Researcher: The target is the hydrogenase maturation factor HypA from the TACK group.

Target sequence: MHEFSTMYSIVQTVLEAAKERGADKVLEINLEVGRLTFLNPEQLEFAFKVISEGTIAEGAKLKIRSVEPKVRCLKCGYIGSGIYEGPEYHTLGLPLPVKCGRCGSMKVEFLEGRECKIKNISIWVKRECSLKAKPKNKEHEP

Starting minibinder: NEPGPDDYRFRVFFDDDGNILVIAYRGDEPPRVVQLIGDEDVRLSEAEARAALAGNPDARAHRERLLQ

Predicted complex (target, then binder):
Amino acid sequence: MHEFSTMYSIVQTVLEAAKERGADKVLEINLEVGRLTFLNPEQLEFAFKVISEGTIAEGAKLKIRSVEPKVRCLKCGYIGSGIYEGPEYHTLGLPLPVKCGRCGSMKVEFLEGRECKIKNISIWVKRECSLKAKPKNKEHEP
Amino acid sequence: NEPGPDDYRFRVFFDDDGNILVIAYRGDEPPRVVQLIGDEDVRLSEAEARAALAGNPDARAHRERLLQ
């Protein structure tokens, strides 16, 4: 259950960050998930609902942005699209069949498309908030 | 409970270096870059906010969308 172990780690990170900032509730979690992780978004959503139950993240809106492969081509120097030509699942022990979008070489360095990371979260803090300007160094009253 | 339309919302941005940036906004008010310090929400000066946003492109893009 790759999605469950991944989501467990994500939720723990979200809860730590939110609680360190005094949050009473997490409202939204924005993730970027690379296409080359082969994580299923629907399974990630299900895992989130189960894992977040009973925490301040329960009921938060989970937003997942899919990140397409981006490469640096070692043959032609192109930086841009990587074209995936394999099955919809990772085949262990074989190189990912990703080609440079300009020249078609498989000699590429992956820049994007393999990540799974938290971009941002929205939180609510129930206590009064003043949003005061940052205090000046020292007061100097005449 | 859930925040009402007049409550502040706080968005916490994570960068690849582990730095965290917080943007606070309410209704139609311009978004502000803040620090959450204990029980206080401290707004950064414009110069400090500019420097922090330069180091966090995702937070800068989000703020620009809120200003539209």
């Amino acid at each position: 259950m790759h999605e469950f172990s991944t989501m467990y780690s994500i939720v723990q990170t979200v809860l730590e960050a939110a609680k360190e900032r005094g949050a009473d509730k997490v409202l939204e979690i924005n993730l970027e998930v690379g296409r080359l992780t082969f994580l299923n978004p629907e399974q990630l959503e299900f895992a989130f609902k189960v894992i977040s139950e009973g925490t301040i993240a329960e009921g938060a809106k989970l937003k997942i942005r899919s990140v397409e492969p981006k490469v640096r081509c070692l043959k032609c120097g192109y930086i841009g699209s990587g074209i995936y030509e394999g099955p919809e699942y990772h085949t262990l022990g074989l190189p990912l069949p990703v080609k440079c979008g300009r020249c078609g070489s498989m000699k590429v360095e992956f820049l994007e498309g393999r990540e799974c990371k938290i971009k941002n979260i929205s939180i609510w803090v129930k206590r009064e908030c003043s949003l005061k300007a940052k205090p000046k160094n020292k007061e100097h009253e005449p | 409970n859930e925040p009402g339309p007049d409550d502040y919302r706080f968005r916490v941005f994570f960068d690849d270096d582990g730095n965290i940036l917080v943007i606070a906004y309410r209704g139609d008010e311009p978004p502000r870059v803040v620090q959450l310090i204990g029980d206080e929400d401290v707004r950064l000066s414009e110069a400090e906010a500019r420097a922090a946003l330069a180091g966090n492109p995702d937070a800068r893009a989000h703020r620009e969308r809120l200003l539209q």

Modeller: Every structure and binding change here is a computational prediction, unconfirmed by measurement.

Researcher: What does the first step, F13I in the binder's first strand, do?

Modeller: It is predicted to diminish binding, so the start remains the incumbent, our best design so far. Isoleucine rests against target Asn120 as phenylalanine does, but binder Pro3 loses target Leu27. A flat ring may cover Asn120 better than a branched side chain.

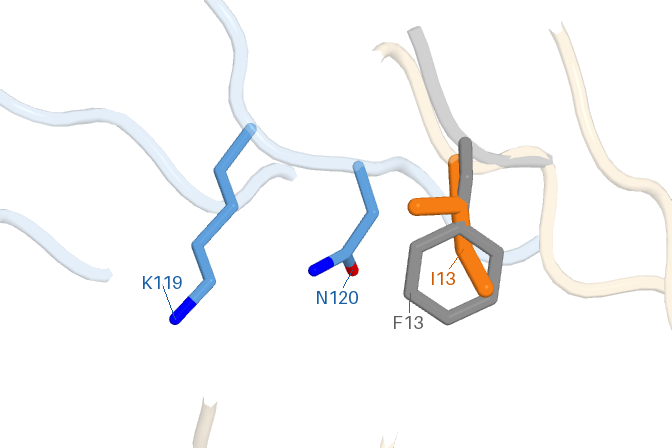
F13I beside target Lys119 and Asn120, with the old side chain gray, the new one orange and target residues blue. Here and below, any dashes link polar atoms that lie close in one sampled model; the text goes by what most predictions agree on, which may be fewer bonds.

Researcher: And Y8W, earlier in that strand?

Modeller: A predicted gain, making this the new incumbent. Tyrosine only grazes target Trp124, whereas tryptophan forms a backbone hydrogen bond with target Val125. Binder Asp6 also meets target Arg127. The larger ring may favor a conformation that extends the pairing between binder and target strands.

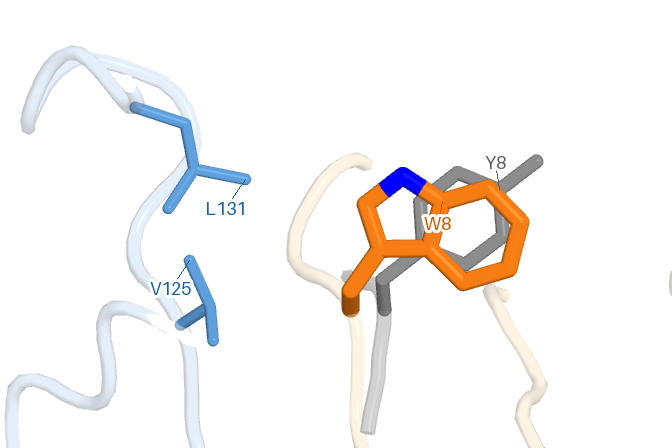
Y8W with target Val125 and Leu131.

Researcher: What about R11P, in the middle of the strand?

Modeller: The predicted loss is large, and it is dropped. Arginine makes a salt bridge with target Glu28 and a hydrogen bond with target Asn120. With proline, the binder cannot be placed reliably. Proline lacks a backbone NH and suits strands poorly, so it probably disrupts the pairing.

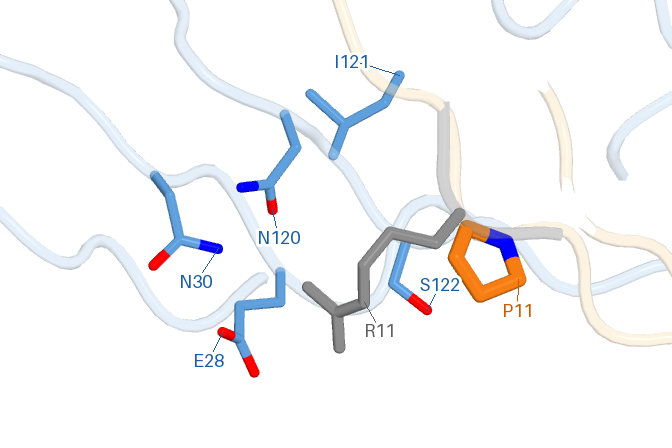
R11P among target Glu28, Asn30, Asn120, Ile121 and Ser122.

Researcher: How does E2L fare, in the binder's opening loop?

Modeller: Predicted binding is essentially unchanged, so glutamate stays. Either residue merely brushes target Trp124. Binder Trp8, Val34 and Ile37 gain contacts with target Cys129, Leu131 and Lys134, respectively, without evident benefit.

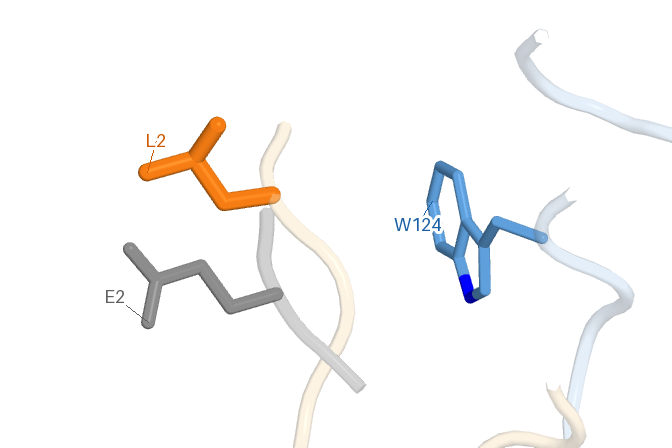
E2L beside target Trp124.

Researcher: Back in the first strand, what does F10Y do?

Modeller: Its predicted effect is negative, and the incumbent stands. Both rings lie against target Ile123 and Val125, the backbone bond to Ile123 persists, and binder Gln35 gains a hydrogen bond to target Arg21. These contacts don't explain the loss, though a hydroxyl may be costly in such nonpolar surroundings.

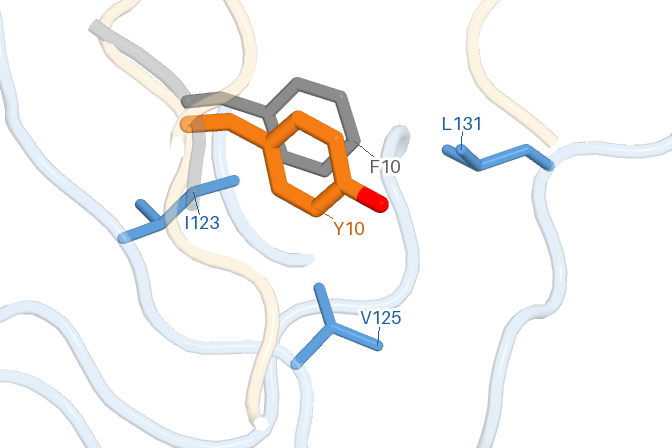
F10Y with target Ile123, Val125 and Leu131.

Researcher: And R11K?

Modeller: The prediction is neutral, so arginine stays. Lysine gives up the salt bridge to target Glu28 and the hydrogen bond to Asn120, but still touches Asn120 and hydrogen-bonds to target Ser122. That salt bridge seems dispensable when another long, polar side chain preserves the strand.

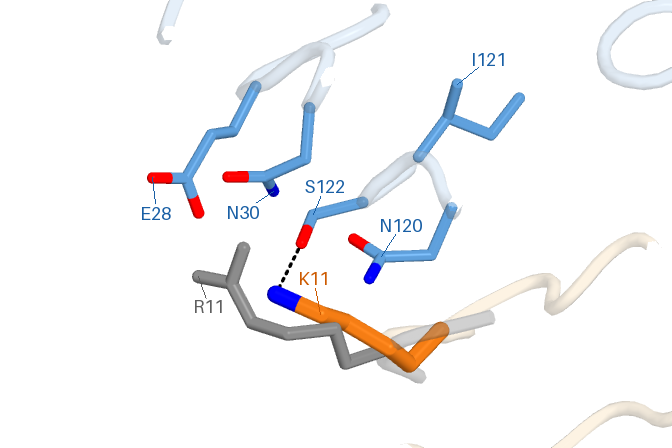
R11K among target Glu28, Asn30, Asn120, Ile121 and Ser122.

Researcher: What about D7H, in the loop before that strand?

Modeller: No appreciable change is predicted, and it isn't kept. Histidine retains aspartate's contact with target Trp124 and Lys126 but loses its hydrogen bonds to Trp124 and the target Arg127 backbone. Packing by the ring may compensate.

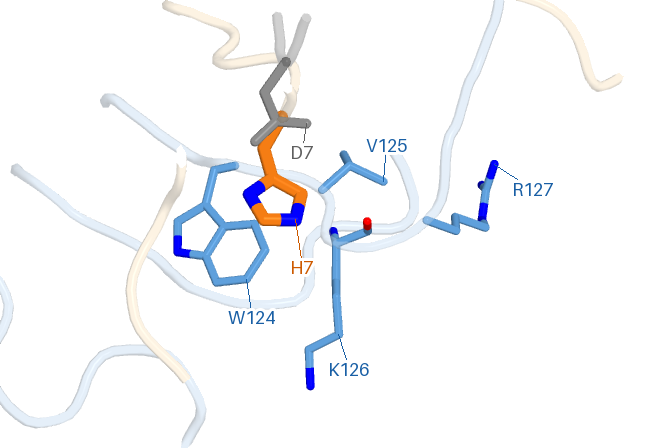
D7H with target Trp124, Val125, Lys126 and Arg127.

Researcher: What happens with R26G, in another binder loop?

Modeller: A predicted loss, so arginine remains. Glycine removes a positive charge near target Arg127, but makes no lasting contact itself, and binder Asn1 and Asp6 lose target Trp124 and Arg127, respectively. Added flexibility may outweigh any relief from repulsion.

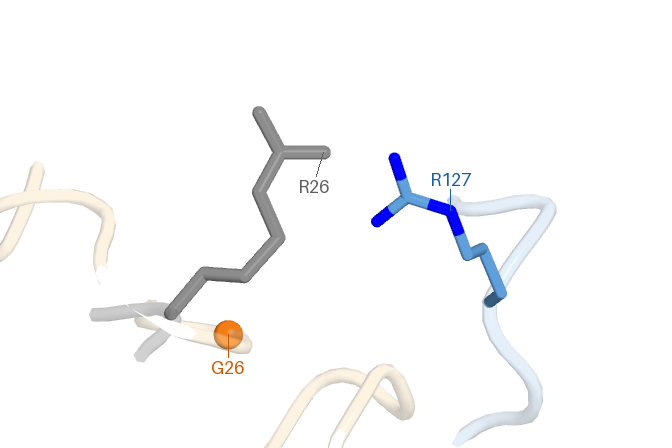
R26G beside target Arg127.

Researcher: And V12S, in the first strand?

Modeller: This mutation is predicted to diminish binding and is set aside. Serine keeps the backbone bond to target Ile121 but loses valine's packing against it, while binder Asp6 loses target Arg127 and binder Asp7 no longer hydrogen-bonds to that residue's backbone. Strand pairing apparently benefits from hydrophobic support.

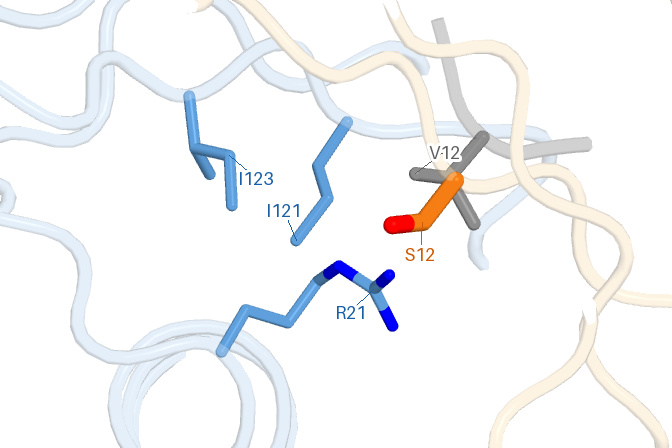
V12S with target Arg21, Ile121 and Ile123.

Researcher: What does D58W do, in the binder's second helix?

Modeller: The predicted effect is strongly negative, so aspartate stays. Its salt bridge to target Lys119 gives way to a glancing contact between tryptophan and target Asn120. Target Arg21 also trades binder Val22 for Val12. Losing the charge pair, adding bulk, or both could be responsible.

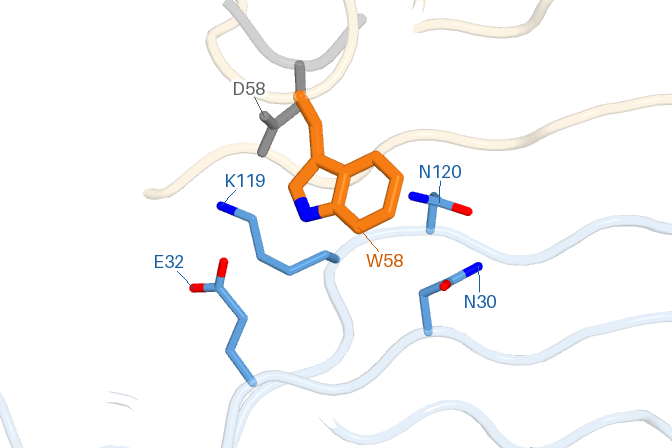
D58W among target Asn30, Glu32, Lys119 and Asn120.

Researcher: How about F13Q?

Modeller: It brings a large predicted loss and is discarded. Phenylalanine lies against target Asn120, whereas the glutamine variant has no dependable modelled arrangement. Given the milder loss with isoleucine, hydrophobic character probably matters here.

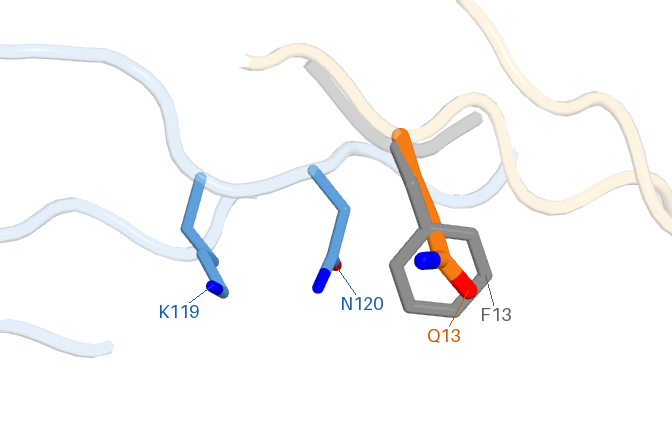
F13Q beside target Lys119 and Asn120.

Researcher: And N1W, at the binder's amino terminus?

Modeller: Predicted binding stays about level, and the incumbent holds. Asparagine touches target Trp124, and tryptophan also reaches target Lys25 and Leu27. A chain end may be too mobile to profit from the extra surface.

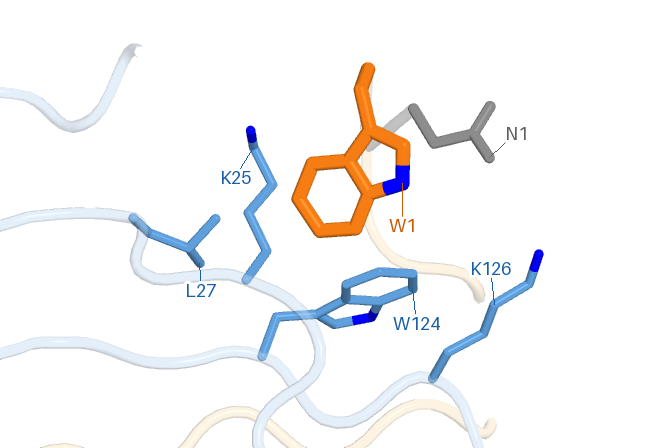
N1W with target Lys25, Leu27, Trp124 and Lys126.

Researcher: What does D7Q give?

Modeller: It is predicted to diminish binding sharply, and is not carried forward. Aspartate's hold on target Trp124, Lys126 and Arg127 is replaced by an uncertain placement of the binder. Histidine also removes the charge and is tolerated, so charge alone can't account for this, and the cause remains unclear.

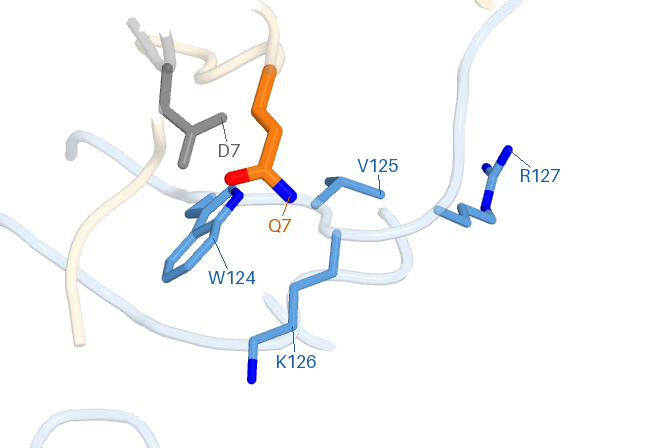
D7Q with target Trp124, Val125, Lys126 and Arg127.

Researcher: And F13D, back in the first strand?

Modeller: A large predicted loss, so phenylalanine stays. Its ring covers target Asn120, but with aspartate the binder's position on the target becomes unreliable. As with glutamine, a polar side chain seems a poor substitute, and aspartate's low preference for strands may add to the cost.

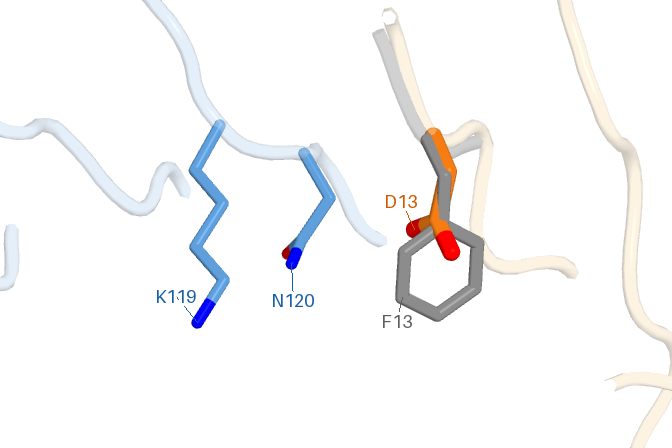
F13D beside target Lys119 and Asn120.

Researcher: What about E2N+D7W, two loop mutations in one step?

Modeller: Together they are predicted to boost binding, and both enter the incumbent. Binder Asn2 settles against target Trp124, which glutamate only skims, while binder Asn1 loses that contact. Binder Trp7 forgoes aspartate's hydrogen bonds but spreads across target Asp24, Trp124, Val125 and Lys126, and binder Val34 meets target Leu131. Broader packing may explain the gain, but neither mutation can be credited alone.

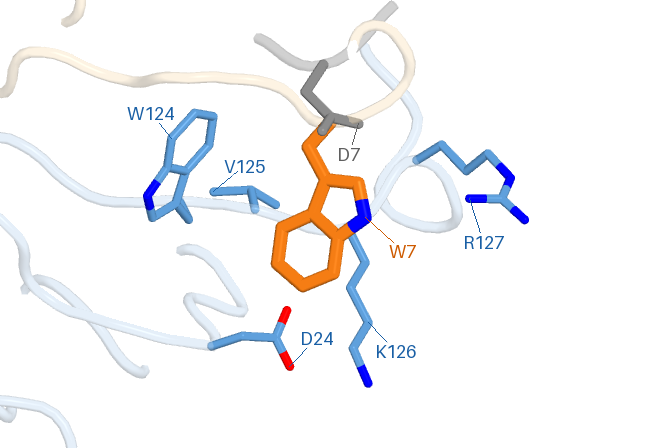
D7W with target Asp24, Trp124, Val125, Lys126 and Arg127.

Researcher: What does V34F do, in the binder's third strand?

Modeller: The predicted effect is positive, and it joins the incumbent. Valine and phenylalanine both touch target Leu131, but the larger ring probably buries more of that nonpolar side chain. Binder Trp8 also gains a contact with target Glu128.

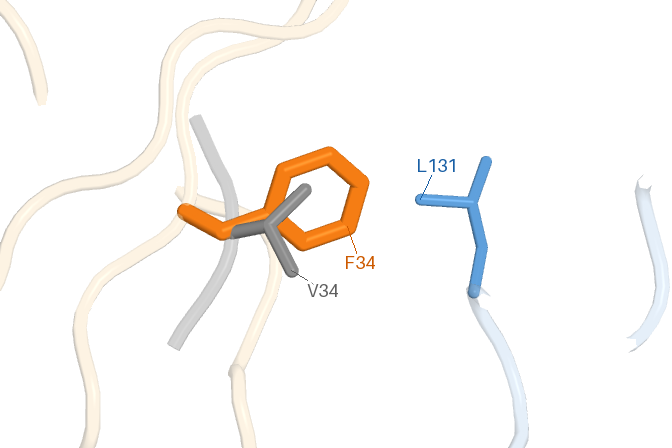
V34F beside target Leu131.

Researcher: Which design ranks best overall?

Modeller: The one carrying E2N+D7W+Y8W+V34F, with a large predicted gain over the start and a confidently modelled interface.

Its sequence: NNPGPDWWRFRVFFDDDGNILVIAYRGDEPPRVFQLIGDEDVRLSEAEARAALAGNPDARAHRERLLQ

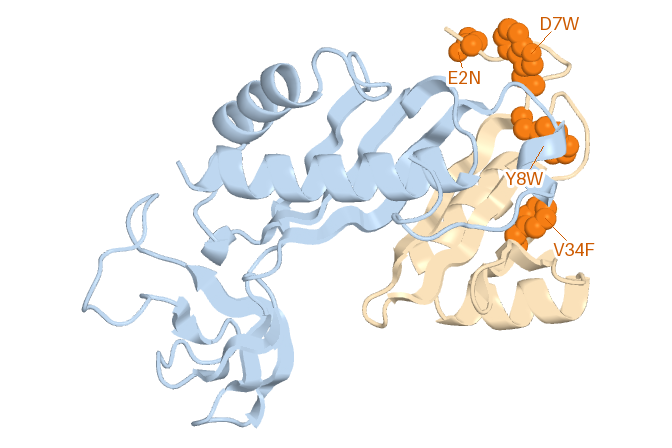
The whole final complex, with the target pale blue, the binder pale orange and the side chains that differ from the start as orange spheres.

Researcher: So what does this target want from a binder?

Modeller: The predictions favor a binder strand whose Trp8, Phe10, Val12 and Phe14 form backbone hydrogen bonds with target Val125, Ile123, Ile121 and Lys119, respectively. Along that strand they prefer tryptophan to tyrosine at position 8, nonpolar side chains at 10 and 12, arginine or lysine at 11, and phenylalanine at 13. Binder Phe14 nestles against target Ala17, Ile118 and Ile121, though no step varies it.

Around the strand, they favor an aromatic ring at binder position 34 against target Leu131, and binder Asn2 and Trp7 as a pair against target Trp124. Aspartate is preferred to tryptophan at binder position 58, although in the best design it hydrogen-bonds to target Asn120 instead of pairing with Lys119. On the binder, the predictions argue against glutamine at 7, a hydroxyl at 10 or 12, proline at 11, isoleucine and especially polar residues at 13, and glycine at 26.